Nanobody substitutions against a DtxR family repressor

The target was a DtxR family iron (metal) dependent repressor from Bacillota.

Target sequence: MAITEAVENYLETILILSQKQPDVHAIDICSYLGYSRPTVSIILKKMKDEGLVTVDGDNHIRLTDAGRSVAEHIYDRHTVLTDFFILLGVNRDVAAEDACKVEHDISDETFALLKAHYRKLAGEAENKK

Starting nanobody, numbered sequentially along the chain: QVQLVESGGALVQPGGSLRLSCAASGRSFSFYSMRWYRQAPGKEREWVAYINFSGSTTLYEDSVKGRFTISRDDARNTVYLQMNSLKPEDTAVYYCAASLGGFFAEFDYWGQGTQVTVSS

All structures and outcomes here reflect a computational prediction of the interface, and none was measured in a laboratory.

1. The first variant carried F31N in the binder's CDR1, where F31 lay against target L15, Q19, R68 and E72 and made a backbone hydrogen bond to target Y75. Predicted binding was reduced, and the starting design was kept. N31 touched only Q19, and binder R27 and S56 lost hydrogen bonds to the target. A small polar amide was probably a poor cover for the surface that the ring had buried.

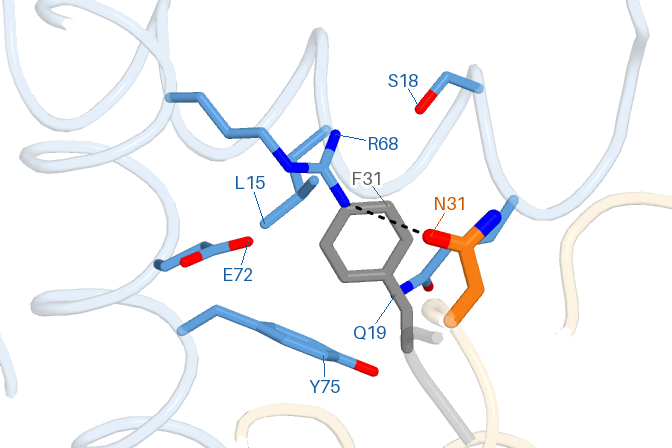
F31N with target L15, Q19, R68, E72 and Y75, showing the old side chain in gray, the new one in orange and target residues in blue. In every panel, a dashed line is a polar contact in that particular model; the description keeps to bonds found in a majority of the models.

2. E106Q removed the charge from a CDR3 residue that only grazed target R92. Predicted binding was unchanged, so E106 stayed. Glutamine was just as marginal a neighbor of R92, suggesting that the opposite charges had contributed little.

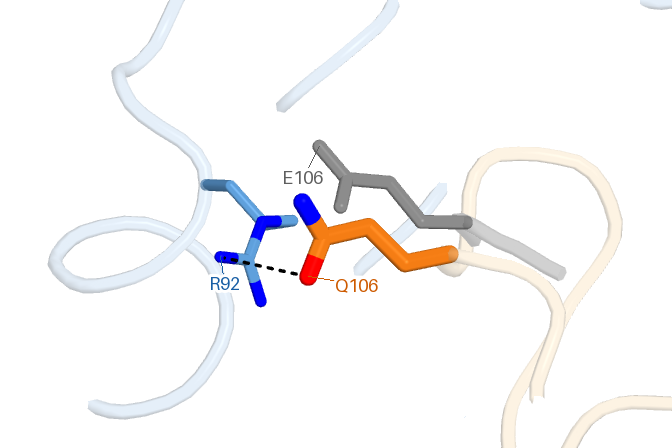
E106Q beside target R92.

3. S30R replaced a CDR1 serine that had no consistent contact with the target. The substitution was computed to be favorable and was carried forward. R30 formed a salt bridge with target E72, probably because its long, positively charged side chain could reach a carboxylate that serine could not.

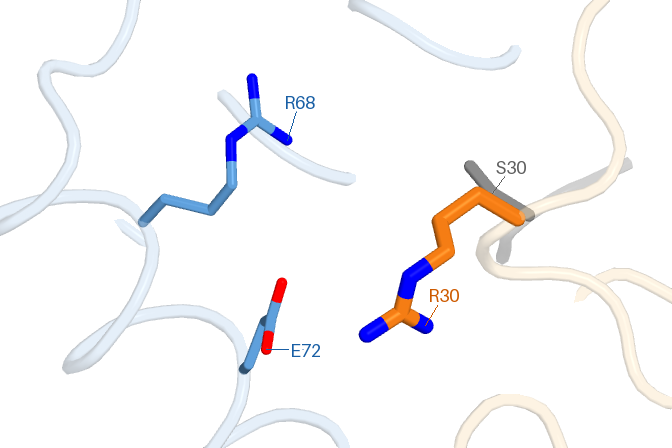
S30R with target R68 and E72.

4. F31K put a lysine in place of the CDR1 ring that rested on target L15, Q19, R68 and E72. It was predicted to impair binding severely relative to the best design so far, and was dropped. K31 touched target S18 and Q19, lacked the backbone bond to Y75, and sat near the positive R68. Charge repulsion and lost nonpolar packing probably outweighed the hydrogen bonds gained elsewhere.

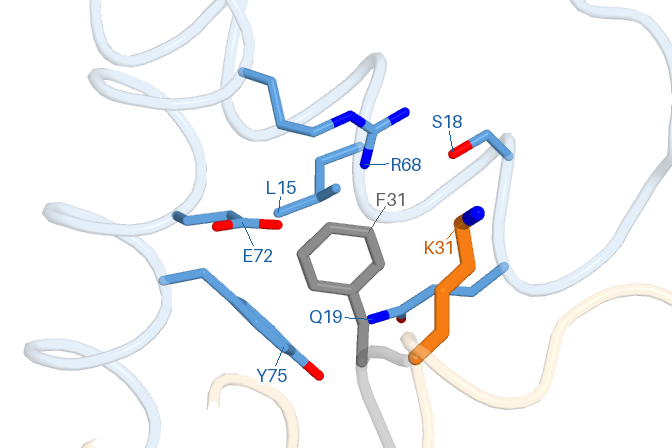
F31K among target L15, S18, Q19, R68, E72 and Y75.

5. In CDR3, F103Y added a hydroxyl to a residue that contacted target A122 and E126 and bonded through its backbone to D83. The predicted effect was negative, and F103 was retained. Y103 kept D83 and E126, but neither it nor binder F104 now touched A122. Accommodating the hydroxyl may have shifted both rings off this small nonpolar residue.

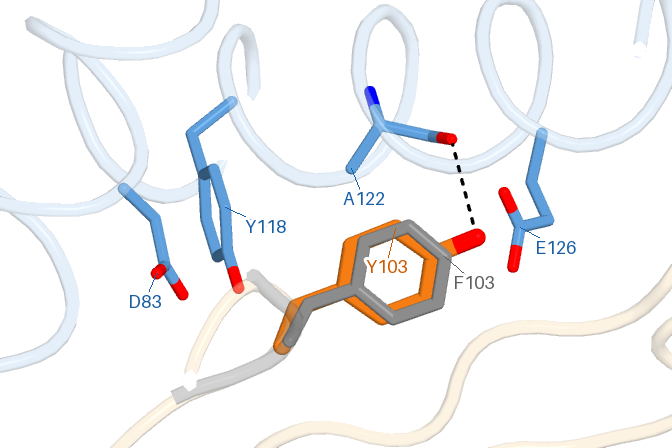
F103Y with target D83, Y118, A122 and E126.

6. F31L exchanged the CDR1 ring lying against target L15, Q19, R68 and E72 for a branched aliphatic side chain. Predicted binding was improved, making S30R/F31L the best design so far. L31 gave up R68 and E72 but kept L15, Q19 and the backbone bond to target Y75, and now also packed against Y75. Leucine seemed to fit the nonpolar surface of L15 and Y75 better, even though binder L100 lost its contact with Q19 and binder G101 its backbone bond to Y75.

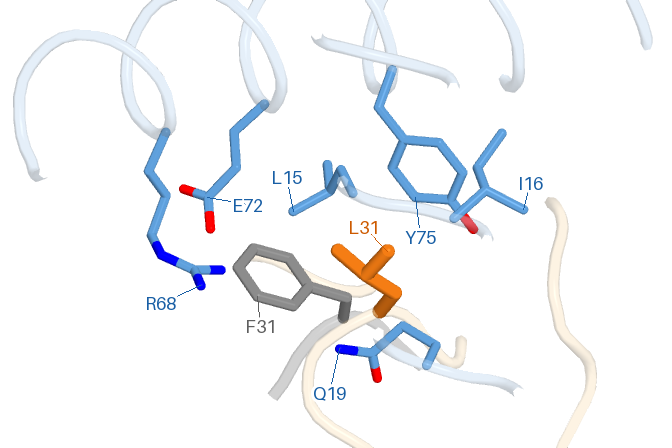
F31L among target L15, Q19, R68, E72 and Y75.

7. L31N placed an amide of similar size where leucine met target L15, Q19 and Y75. This variant was expected to reduce affinity sharply, and L31 stayed. N31 touched only Q19 and lost the backbone bond to Y75, as in the first variant. Since the two side chains have similar shapes, the result pointed to hydrophobicity as the main requirement here.

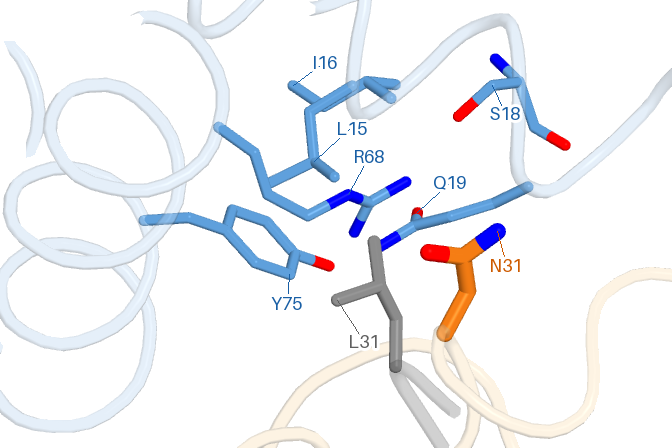
L31N with target L15, Q19 and Y75.

8. T57Q lengthened a CDR2 residue that both leaned on target R119 and hydrogen bonded to it. The change was computed to be unfavorable and was not kept. Q57 still touched R119, but the hydrogen bond disappeared, as did backbone bonds from binder S56 to R119 and binder Y60 to target N127. The short threonine probably held the loop at a better distance for bonding.

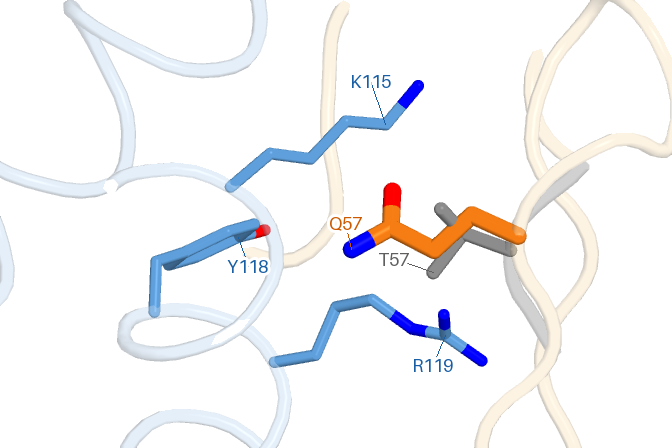
T57Q with target K115, Y118 and R119.

9. G102A added a methyl group to a CDR3 glycine that made only glancing contact with target T79 and D83. Predicted binding was greatly reduced, so glycine remained. A102 packed against target T79, T82 and D83, and binder G101 regained its bond to target Y75, while binder Y60 lost its bond to target N127. These contacts did not explain so large a drop. The loop may need a backbone conformation or a close approach that only glycine allows.

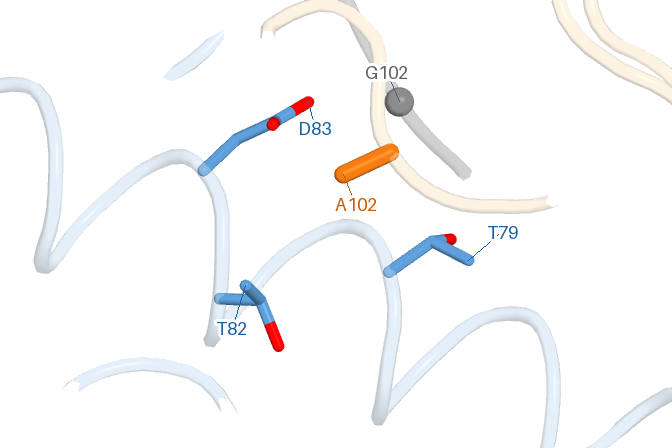
G102A with target T79, T82 and D83.

10. F53I replaced the CDR2 ring spanning target E72, Y75 and D76 with a beta-branched side chain. The predicted effect was strongly negative, and the variant was set aside. I53 kept E72 and Y75 but no longer reached D76. In CDR1, R30 lost its salt bridge and L31 lost both its packing and its backbone bond with Y75, suggesting that the ring also helped seat the neighboring loop.

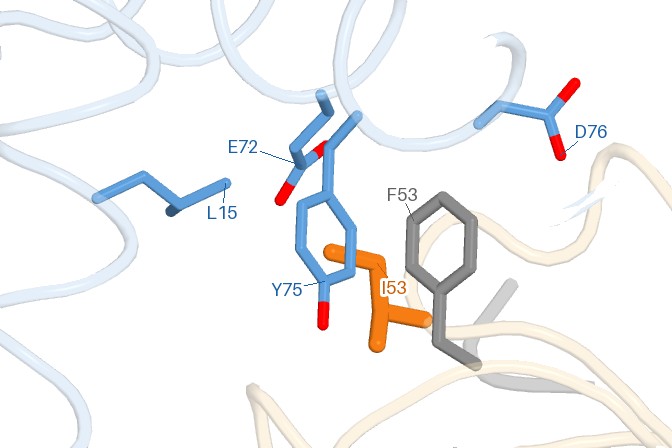
F53I with target L15, E72, Y75 and D76.

11. F104H altered the CDR3 residue that nestled against target D83, I86, L87 and A122, with backbone bonds to D83 and R92. It was computed to be highly unfavorable, and F104 was kept. Histidine preserved both bonds and the D83 and I86 contacts but lost L87 and A122. Its smaller, more polar ring probably filled this largely hydrophobic site poorly.

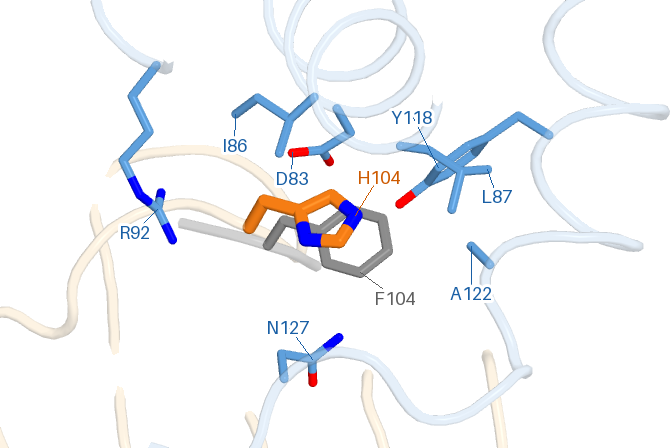
F104H among target D83, I86, L87, R92 and A122.

12. S28N changed a CDR1 serine that just brushed target Q19. Predicted binding stayed about the same, and the substitution was not adopted. N28 gained a hydrogen bond to Q19, while binder Y60 lost its bond to target N127. The two changes may have offset each other, or both bonds may be worth little in competition with water.

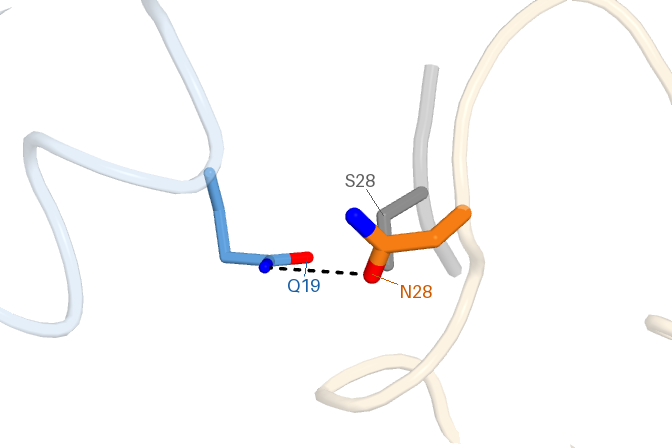
S28N beside target Q19.

13. F103I put an aliphatic side chain where the CDR3 phenylalanine contacted target A122 and E126 and made a backbone bond to D83. The predicted effect was neutral, so F103 stayed. I103 kept that bond, added a backbone bond to target K129, and packed against D83, L87 and A122. Binder F104 lost A122 and its own bond to D83 but gained packing with target R92. The loop apparently could rearrange around a different nonpolar residue at little net cost.

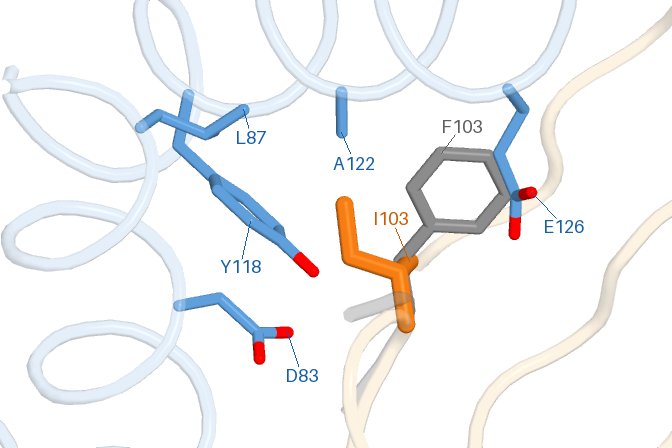
F103I with target D83, L87, A122 and E126.

14. S56T added a methyl group to the CDR2 serine that hydrogen bonded to target K115 and, through its backbone, to R119. Expected affinity was essentially unaltered, and S56 was retained. Threonine made the same bonds, consistent with the hydroxyl being the useful part of either side chain.

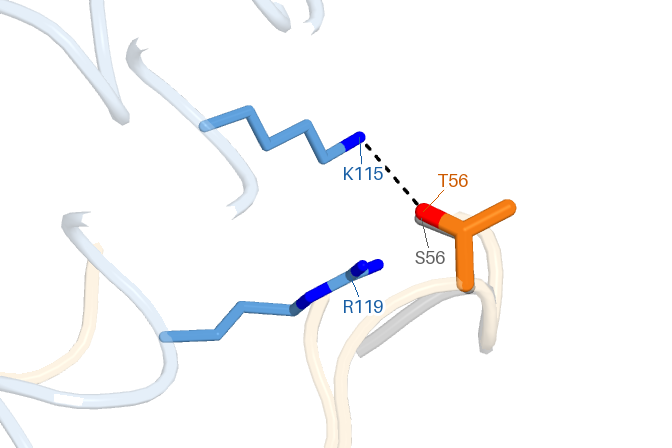
S56T with target K115 and R119.

15. T57Y introduced an aromatic ring at the CDR2 position that touched and hydrogen bonded to target R119. It was predicted to impair binding and was discarded. Y57 spread across target K115, Y118 and R119, but the bonds to R119 from binder positions 56 and 57 were lost, as with glutamine. Binder F103 also left target A122. The wider contact apparently did not repay these losses.

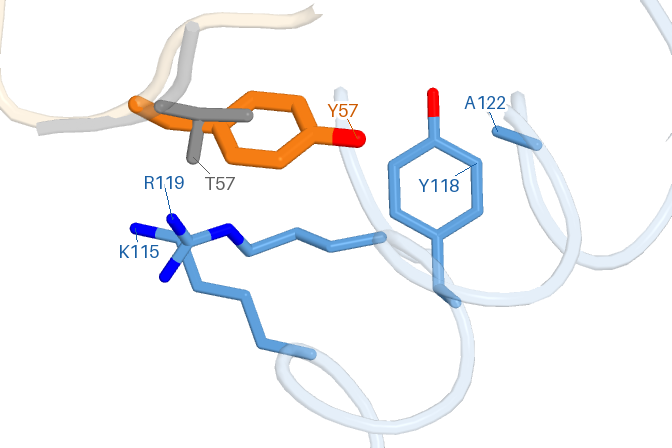
T57Y with target K115, Y118, R119 and A122.

16. G101L placed a bulky side chain on a CDR3 glycine that lightly touched target Y75 and T79. Predicted binding fell steeply, leaving the best design so far as it was. L101 only skimmed target Y75, H78 and T79, and binder L100 gained a backbone bond to Y75. The contacts gave no clear cause, though losing glycine's conformational freedom may have strained the loop.

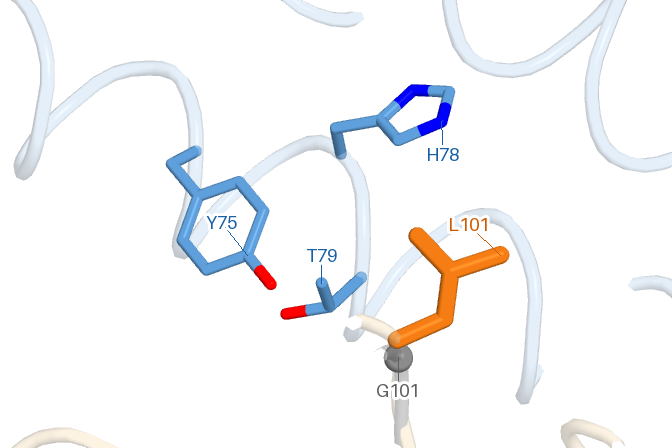
G101L with target Y75, H78 and T79.

The best design overall was S30R/F31L. Its predicted binding was greatly improved over the start, and its interface was modelled with moderate confidence.

Final sequence: QVQLVESGGALVQPGGSLRLSCAASGRSFRLYSMRWYRQAPGKEREWVAYINFSGSTTLYEDSVKGRFTISRDDARNTVYLQMNSLKPEDTAVYYCAASLGGFFAEFDYWGQGTQVTVSS

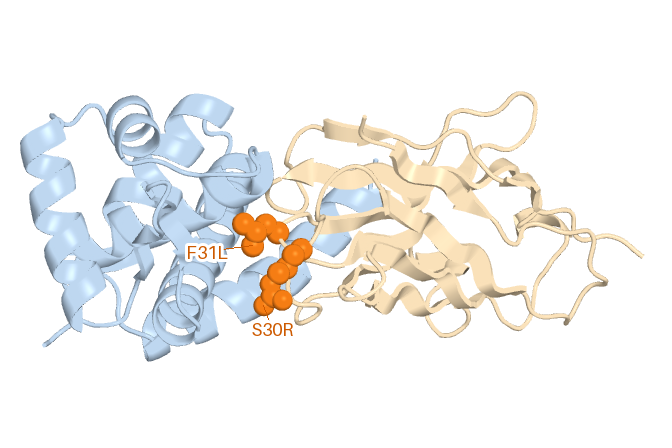
The final complex, with the target in pale blue, the binder in pale orange and the S30R/F31L side chains as orange spheres.

Against this target, the predictions favored a binder that covered two nonpolar patches. At target L15 and Y75, they preferred leucine to phenylalanine at binder position 31, supported by the F53 ring and by R30 pairing with target E72. At target I86, L87 and A122, they favored phenylalanine at binder position 104 and a nonpolar residue at 103, where phenylalanine and isoleucine performed alike. Target K115 and R119 were best met by short hydroxyl side chains, with serine or threonine at binder position 56 and threonine at 57. Framework W47, Y60 and D62 also contacted target E126 or N127 but were never varied.

The predictions argued against asparagine or lysine at binder position 31, isoleucine at 53, longer side chains at 57, more polar rings at 103 and 104, and added bulk at G101 or G102. The peripheral substitutions at 28 and 106 made little difference, and extra contacts alone were no reliable sign of better predicted binding.